Researcher: The target is a TetR family transcriptional regulator from Variovorax sp. YR216.

Target sequence: MSEVARVAGMSVGQIYRYFPSKDAIVLAIVNDIVERRIARMASHPDSPATPERLSSRAVEWDARHREDAILMFEISAEATRNPEIAQMVRQADQRSQLEARRKMMRRFPDLTEAQAAARCEAIAVLIEGTVARRMTQLQAPREEMLALYEKVIAAINGA

Starting minibinder: MSDEELLEEFFRQARRIILRHMLRFPSFADPDGLDFDRMNPEQQAGYAELEREYDALSERFRRMA

All structures and binding outcomes here are computed, not measured.

What does L23E+Y54N do in the first trial?

Modeller: Predicted binding is greatly reduced. Binder Leu23 lies against target Glu74 and Glu78, so Glu23 brings like charge near Glu74. On the binder's second helix, Asn54 keeps Tyr54's hydrogen bond to the target's Met10 backbone but loses its packing against Met10, Ser11 and Ile15. Repulsion and lost packing may both contribute. The starting design remains the parent.

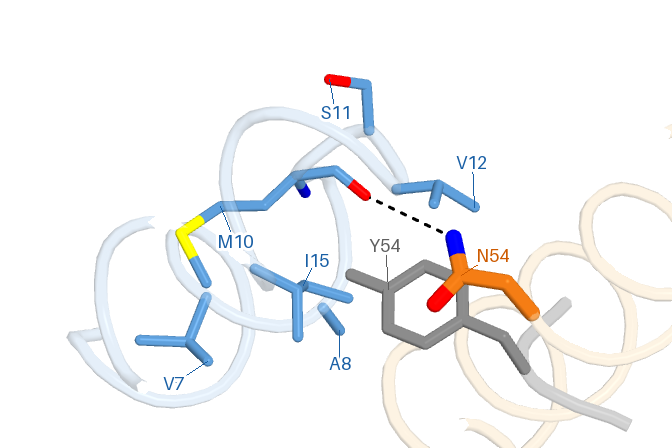
Y54N beside target Met10, Ser11, Val12 and Ile15, with the old side chain gray, the new one orange and target residues blue. Each close-up shows one of several predicted models, with close polar atoms joined by dashes; some don't hold up in repeat predictions, and the text doesn't count them.

Researcher: What about D3E+F11H+F28L+R62K?

Modeller: Predicted binding is weaker, so the parent stays. Binder Phe11 sits among target Val7, Ile15, Tyr18 and Phe19; the more polar His11 loses Ile15 and Phe19. Lys62 lacks Arg62's hydrogen bond to the target's Ala8 backbone. Glu3 gains backbone hydrogen bonds at target Glu3 and Val4, and Leu28 keeps a backbone bond to target Tyr16. Histidine may suit that oily patch poorly.

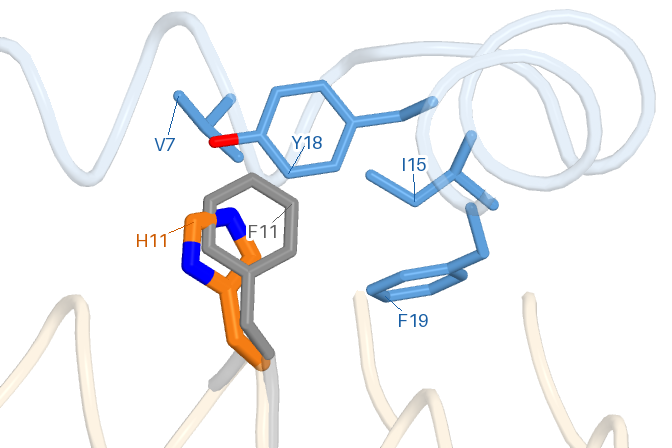
F11H with target Val7, Ile15, Tyr18 and Phe19.

Researcher: And R16M+Y54R+R62W+A65D?

Modeller: Predicted binding is far weaker, with no reliable placement of the binder, and the set is dropped. Met16 cannot form Arg16's salt bridges to target Asp32 and Asp68. Charges also replace binder Tyr54 and Ala65, which touch largely nonpolar surface, and Trp62 adds bulk where Arg62 meets target Ala8. Any of these could be responsible.

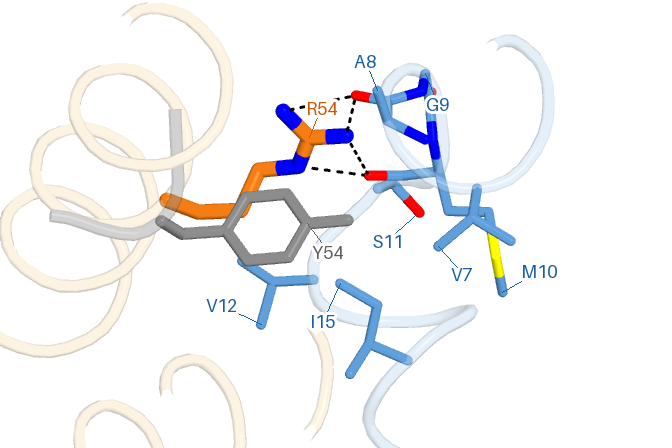
Y54R with target Met10, Ser11, Val12 and Ile15.

Researcher: How does L23M+R62E fare?

Modeller: Predicted binding is essentially unchanged, and the parent is kept. Binder Met23 still touches target Glu74 and trades Glu78 for Ile75. Binder Glu62 loses the backbone hydrogen bond but rests against target Ala8 and Gly9. Neither that bond nor a positive charge at 62 seems essential.

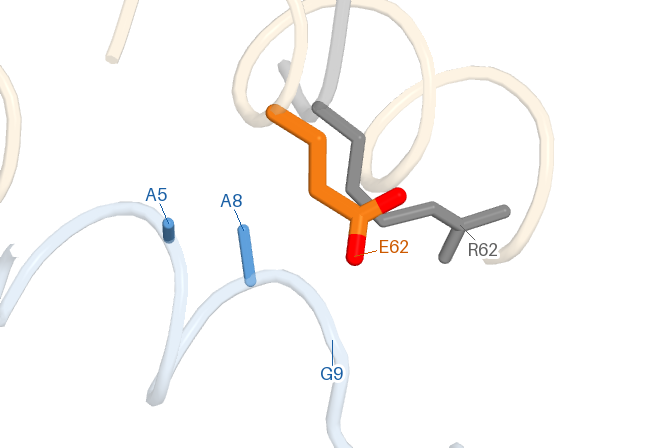
R62E with target Ala5, Ala8 and Gly9.

Researcher: What happens with S58D+F61N?

Modeller: Predicted binding is sharply reduced and the arrangement becomes uncertain, so neither change stays. In the parent, Ser58 hydrogen-bonds to the target's Ala8 backbone and Phe61 touches target Val4. Aspartate cannot normally donate a hydrogen bond, and asparagine offers little nonpolar surface, so either could unsettle this end of the second helix.

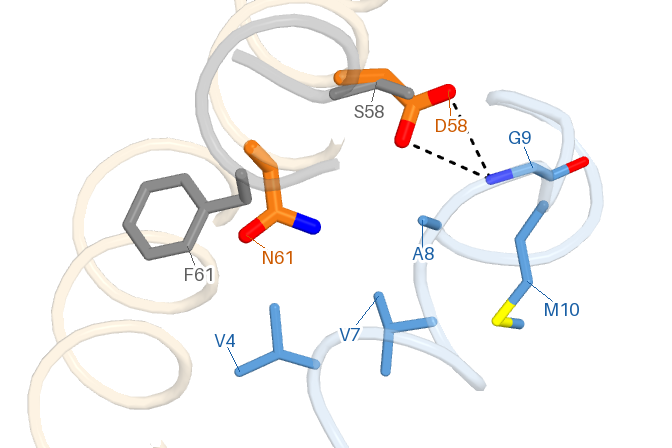
S58D+F61N with target Val4, Val7 and Ala8.

Researcher: What does F11L+A14Y give?

Modeller: Weaker predicted binding, leaving the parent in place. Binder Leu11 retains only target Phe19. Binder Tyr14 keeps alanine's contact with Phe19, adds target Ile15 and hydrogen-bonds to the target's Tyr16 backbone, but binder Ile18 loses Phe19. The larger ring may gain its contacts at its neighbours' expense.

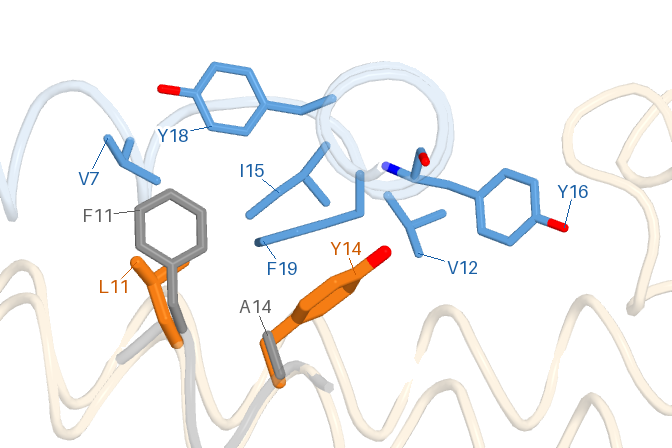
F11L+A14Y with target Ile15, Tyr16, Tyr18 and Phe19.

Researcher: And R12H+R15T, on the first helix?

Modeller: Predicted binding is reduced, and both are discarded. Binder His12 still touches target Asp32 but loses the salt bridge. Binder Arg15 stretches across target Phe19, Ile25, Ala28 and Ile29, whereas short Thr15 misses Ile25 and Ala28. Arginine's long stem probably serves as a packing surface here.

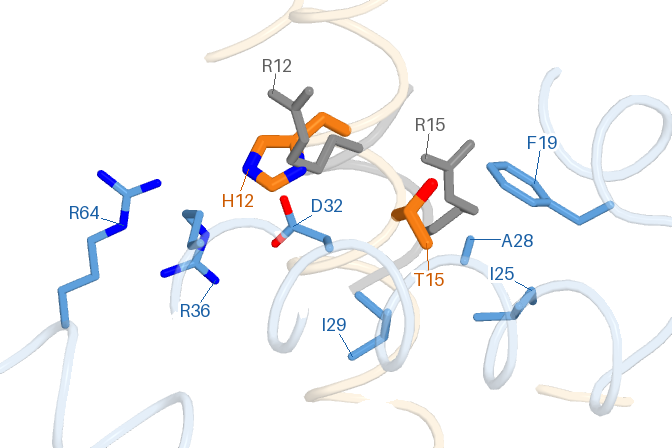
R12H+R15T with target Phe19, Ile25, Ala28, Ile29 and Asp32.

Researcher: What about F11L+R62I?

Modeller: Predicted binding is improved, and this becomes the parent. Binder Leu11 contacts target Tyr18 and Phe19, giving up Val7 and Ile15. Binder Ile62 rests on target Ala8 without arginine's hydrogen bond, a nonpolar match for a methyl group. These contacts don't explain the gain, but Leu11's presence here suggests Tyr14 was the earlier liability.

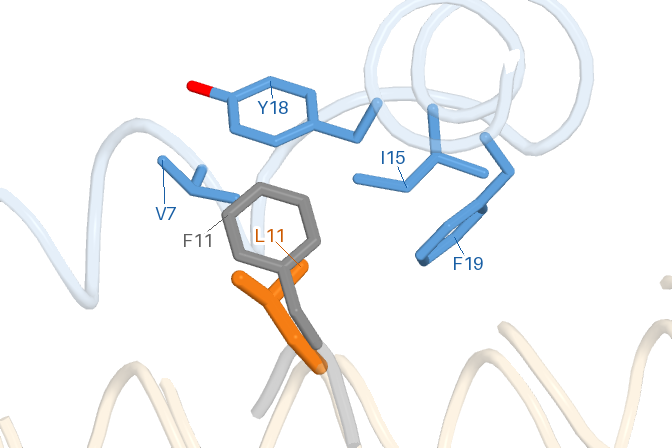
F11L with target Val7, Ile15, Tyr18 and Phe19.

Researcher: What does D3E+L11F do to that parent?

Modeller: It reduces predicted binding, so Leu11 stays. Binder Phe11 recovers target Val7 and Ile15, while binder Glu3, unlike the mostly detached Asp3, packs against target Glu3 and Val4 and hydrogen-bonds to the former's backbone. The added contacts don't account for the loss. D3E has now appeared in two losing sets, so phenylalanine cannot be singled out.

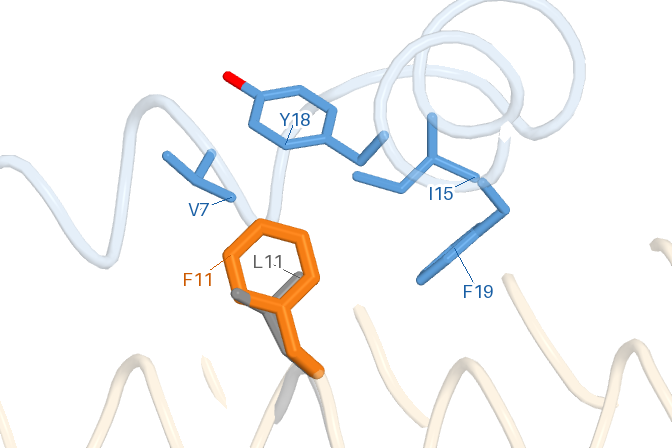
L11F with target Val7, Ile15, Tyr18 and Phe19.

Researcher: How about L23F+A48R?

Modeller: Predicted binding is stronger, and both changes carry forward. The parent's Leu23 touches only target Glu74; Phe23 also reaches Ile75, giving the ring a hydrophobic partner. Binder position 48 makes no consistent target contact as alanine or arginine. Phe23 is the likelier contributor, though the trial doesn't separate them.

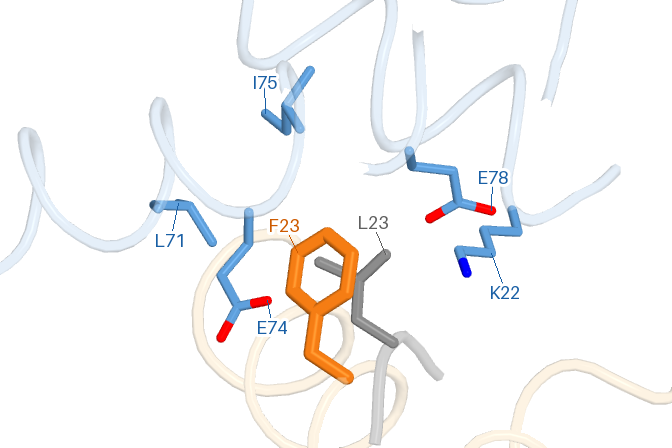
L23F with target Glu74 and Ile75.

Researcher: And F10L+R12Q+R16F+L19F?

Modeller: Predicted binding is much weaker, and the parent stands. Binder Phe16 keeps target Ile29 and Leu71 but loses arginine's salt bridge to Asp68. Binder Phe19 loses Leu19's contact with target Lys22 and gains Leu71 and Glu74. Leu10 still touches target Val7 and Ala8, and Gln12 still touches target Asp32. Lost charge pairing and extra bulk are plausible causes.

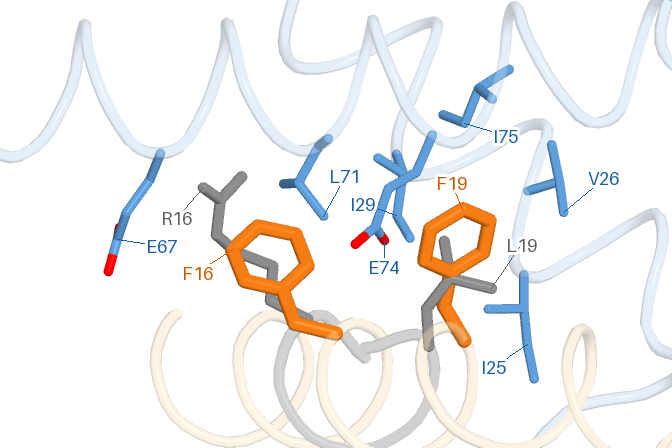
R16F+L19F with target Val26, Ile29, Leu71, Glu74 and Ile75.

Researcher: What comes of L19F+A29L+Y47R+F61H?

Modeller: A large reduction in predicted binding, so none is kept. Binder Phe19 again reaches target Leu71 and Glu74, while binder Phe23 loses Glu74 and Ile75, suggesting that the rings compete. Arg47 largely gives up Tyr47's contact with target Val12. In the binder's loop, position 29 shifts from target Lys22 to Tyr16. His61, like the parent's Phe61, only grazes the target.

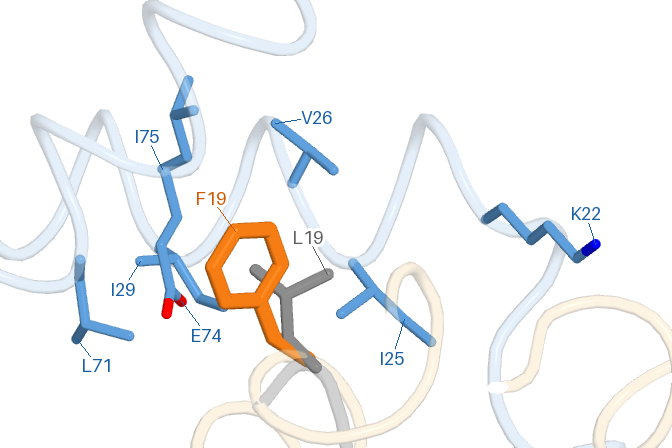
L19F with target Lys22, Val26, Ile29, Leu71, Glu74 and Ile75.

Researcher: What about F10M+L50F+Y54L+I62H?

Modeller: Predicted binding is greatly reduced, leaving the same parent. Binder Leu54 keeps target Val12 and Ile15 but loses Ser11 and Met10, including the hydrogen bond. His62 moves from target Ala8 to Ala5, while Met10 and Phe50 on the binder keep their predecessors' partners. Hydrophobicity alone may not replace tyrosine's reach and hydroxyl.

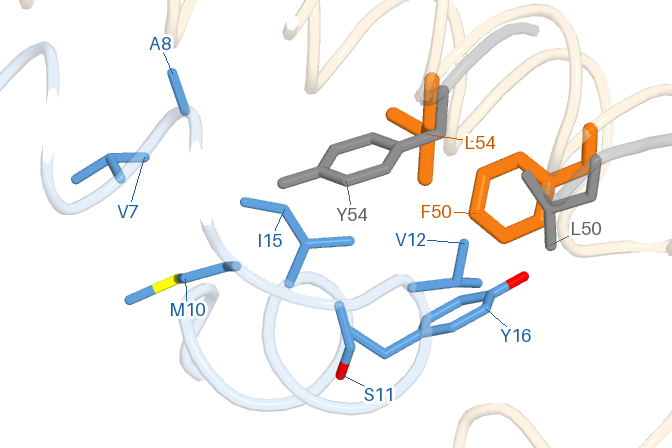
L50F+Y54L with target Met10, Ser11, Val12, Ile15 and Tyr16.

Researcher: And F28S+E51L?

Modeller: Predicted binding is weaker, and the pair is dropped. Binder Leu51 touches target Val12 just as glutamate does. In the loop, Ser28 loses Phe28's faint contact with target Tyr16, and neighbouring Ala29 loses target Lys22. A large residue at 28 may help shape the loop.

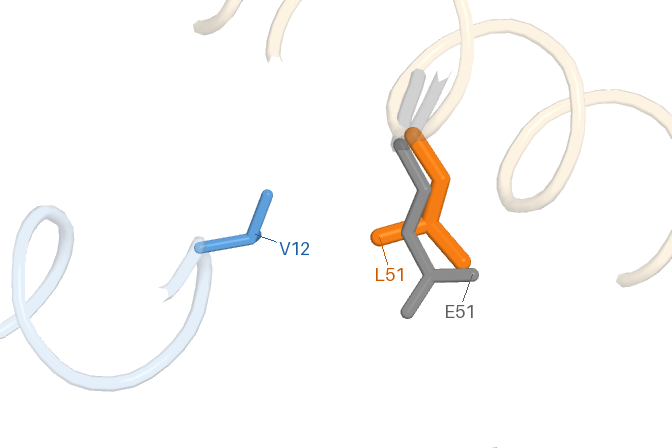
E51L with target Val12.

Researcher: How does L7Q+F10N+R12I+R16I turn out?

Modeller: Predicted binding is far weaker, with no dependable bound structure, so the parent holds. Polar residues replace binder Leu7 and Phe10, which together cover target Val4, Val7 and Ala8. Isoleucines replace the arginines facing target Asp32 and Asp68. That probably mismatches both the nonpolar and the acidic patch.

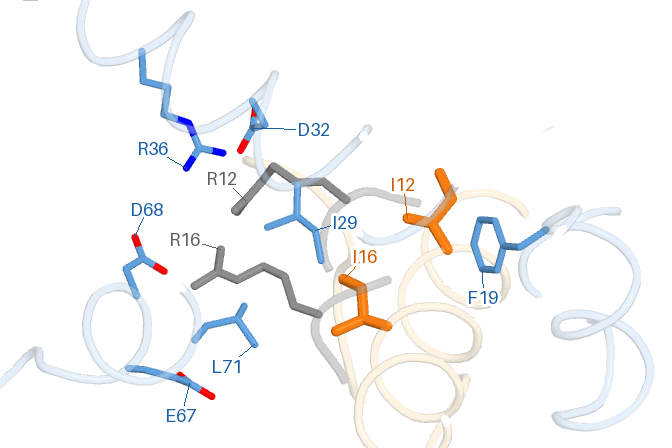
R12I+R16I laid onto the parent's pose, with target Ile29, Asp32, Asp68 and Leu71.

Researcher: What does R15E+L34I do?

Modeller: Predicted binding is reduced, and neither is retained. Binder Glu15 keeps target Phe19, Ile25 and Ile29 but misses Ala28, while binder Ala14 loses Phe19. Ile34 preserves leucine's loop contact with target Tyr16. As with threonine, a side chain shorter than arginine may cover this surface less well.

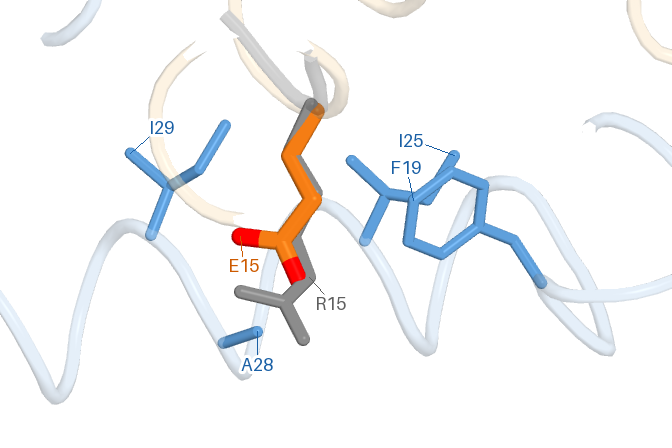
R15E with target Phe19, Ile25, Ala28 and Ile29.

Researcher: And R12G+H21F+F28W+Q43E?

Modeller: Predicted binding is improved, making this the parent. Gly12 gives up Arg12's contact with target Asp32 but also removes a positive charge near target Arg36. Trp28 makes a backbone hydrogen bond to target Tyr16, and binder Glu9 gains a salt bridge to target Arg64. Binder positions 21 and 43 make no lasting target contact before or after. Less repulsion and a better-seated loop may both help; no change is isolated.

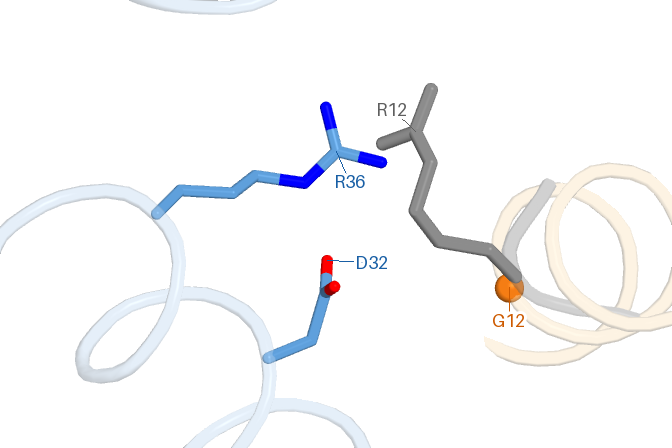
R12G with target Asp32 and Arg36.

Researcher: What about M22F+F23L?

Modeller: Predicted binding is sharply reduced, so both are rejected. Binder Phe22 has the same partners as Met22: target Tyr16, Lys22 and Ile25. The parent's Phe23 spans target Lys22, Leu71, Glu74 and Ile75, but Leu23 retains only Glu74. That fits the earlier gain with Phe23, although a rigid ring at 22 may also cost something.

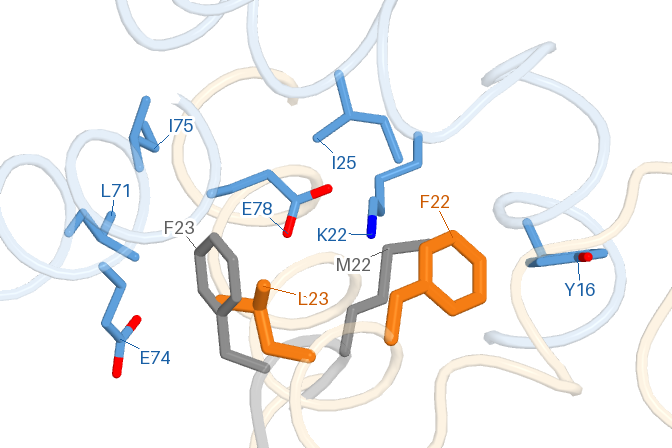
M22F+F23L with target Tyr16, Lys22, Ile25, Leu71, Glu74 and Ile75.

Researcher: And L7Q+Y54Q?

Modeller: Predicted binding is weaker, and the parent stays. Binder Gln7 keeps target Val4 but loses Val7. Binder Gln54 holds only target Val12, losing Ser11, Ile15 and Met10 with its hydrogen bond. Both polar replacements probably cover the target less well.

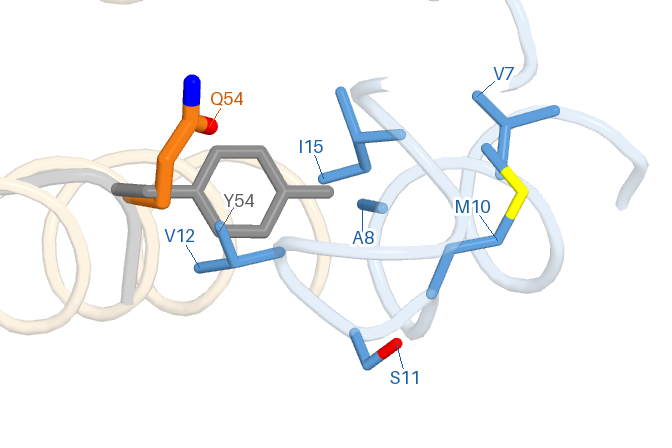
Y54Q with target Met10, Ser11, Val12 and Ile15.

Researcher: Which design is best overall?

Modeller: The one carrying F11L+R12G+H21F+L23F+F28W+Q43E+A48R+R62I. Its predicted binding is far stronger than the starting design's, and its interface is confidently modelled.

Final sequence: MSDEELLEEFLGQARRIILRFMFRFPSWADPDGLDFDRMNPEEQAGYRELEREYDALSERFIRMA

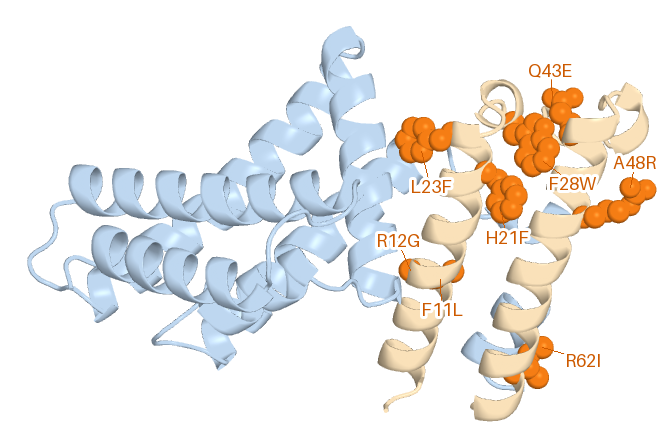
The whole final complex, with the target pale blue, the binder pale orange and side chains that differ from the start as orange spheres.

Researcher: What does this target want from a binder?

Modeller: The predictions favor a largely nonpolar first helix: Leu7 and Phe10 over the target's Val4, Val7 and Ala8, Leu11 and small Ala14 at its Phe19, and Leu19, Met22 and aromatic Phe23 across the surface from its Lys22 to Ile75. They favor long Arg15 over target Ile25 and Ala28, Arg16 paired with target Asp32 and Asp68, and Glu9 paired with target Arg36 and Arg64.

On the second helix, they favor Tyr54 for both packing and hydrogen bonding at target Met10, with Ser58 and Ile62 at target Ala8. Binder position 62 appears tolerant, and position 12 needs no side chain.

They disfavor sets that replace binder Tyr54, Arg15 or Arg16, put rings at 14, 19 or 22, make 7 or 10 polar, or place an acid at 23 beside target Glu74. Because every trial combines changes, these preferences for single positions remain inferences.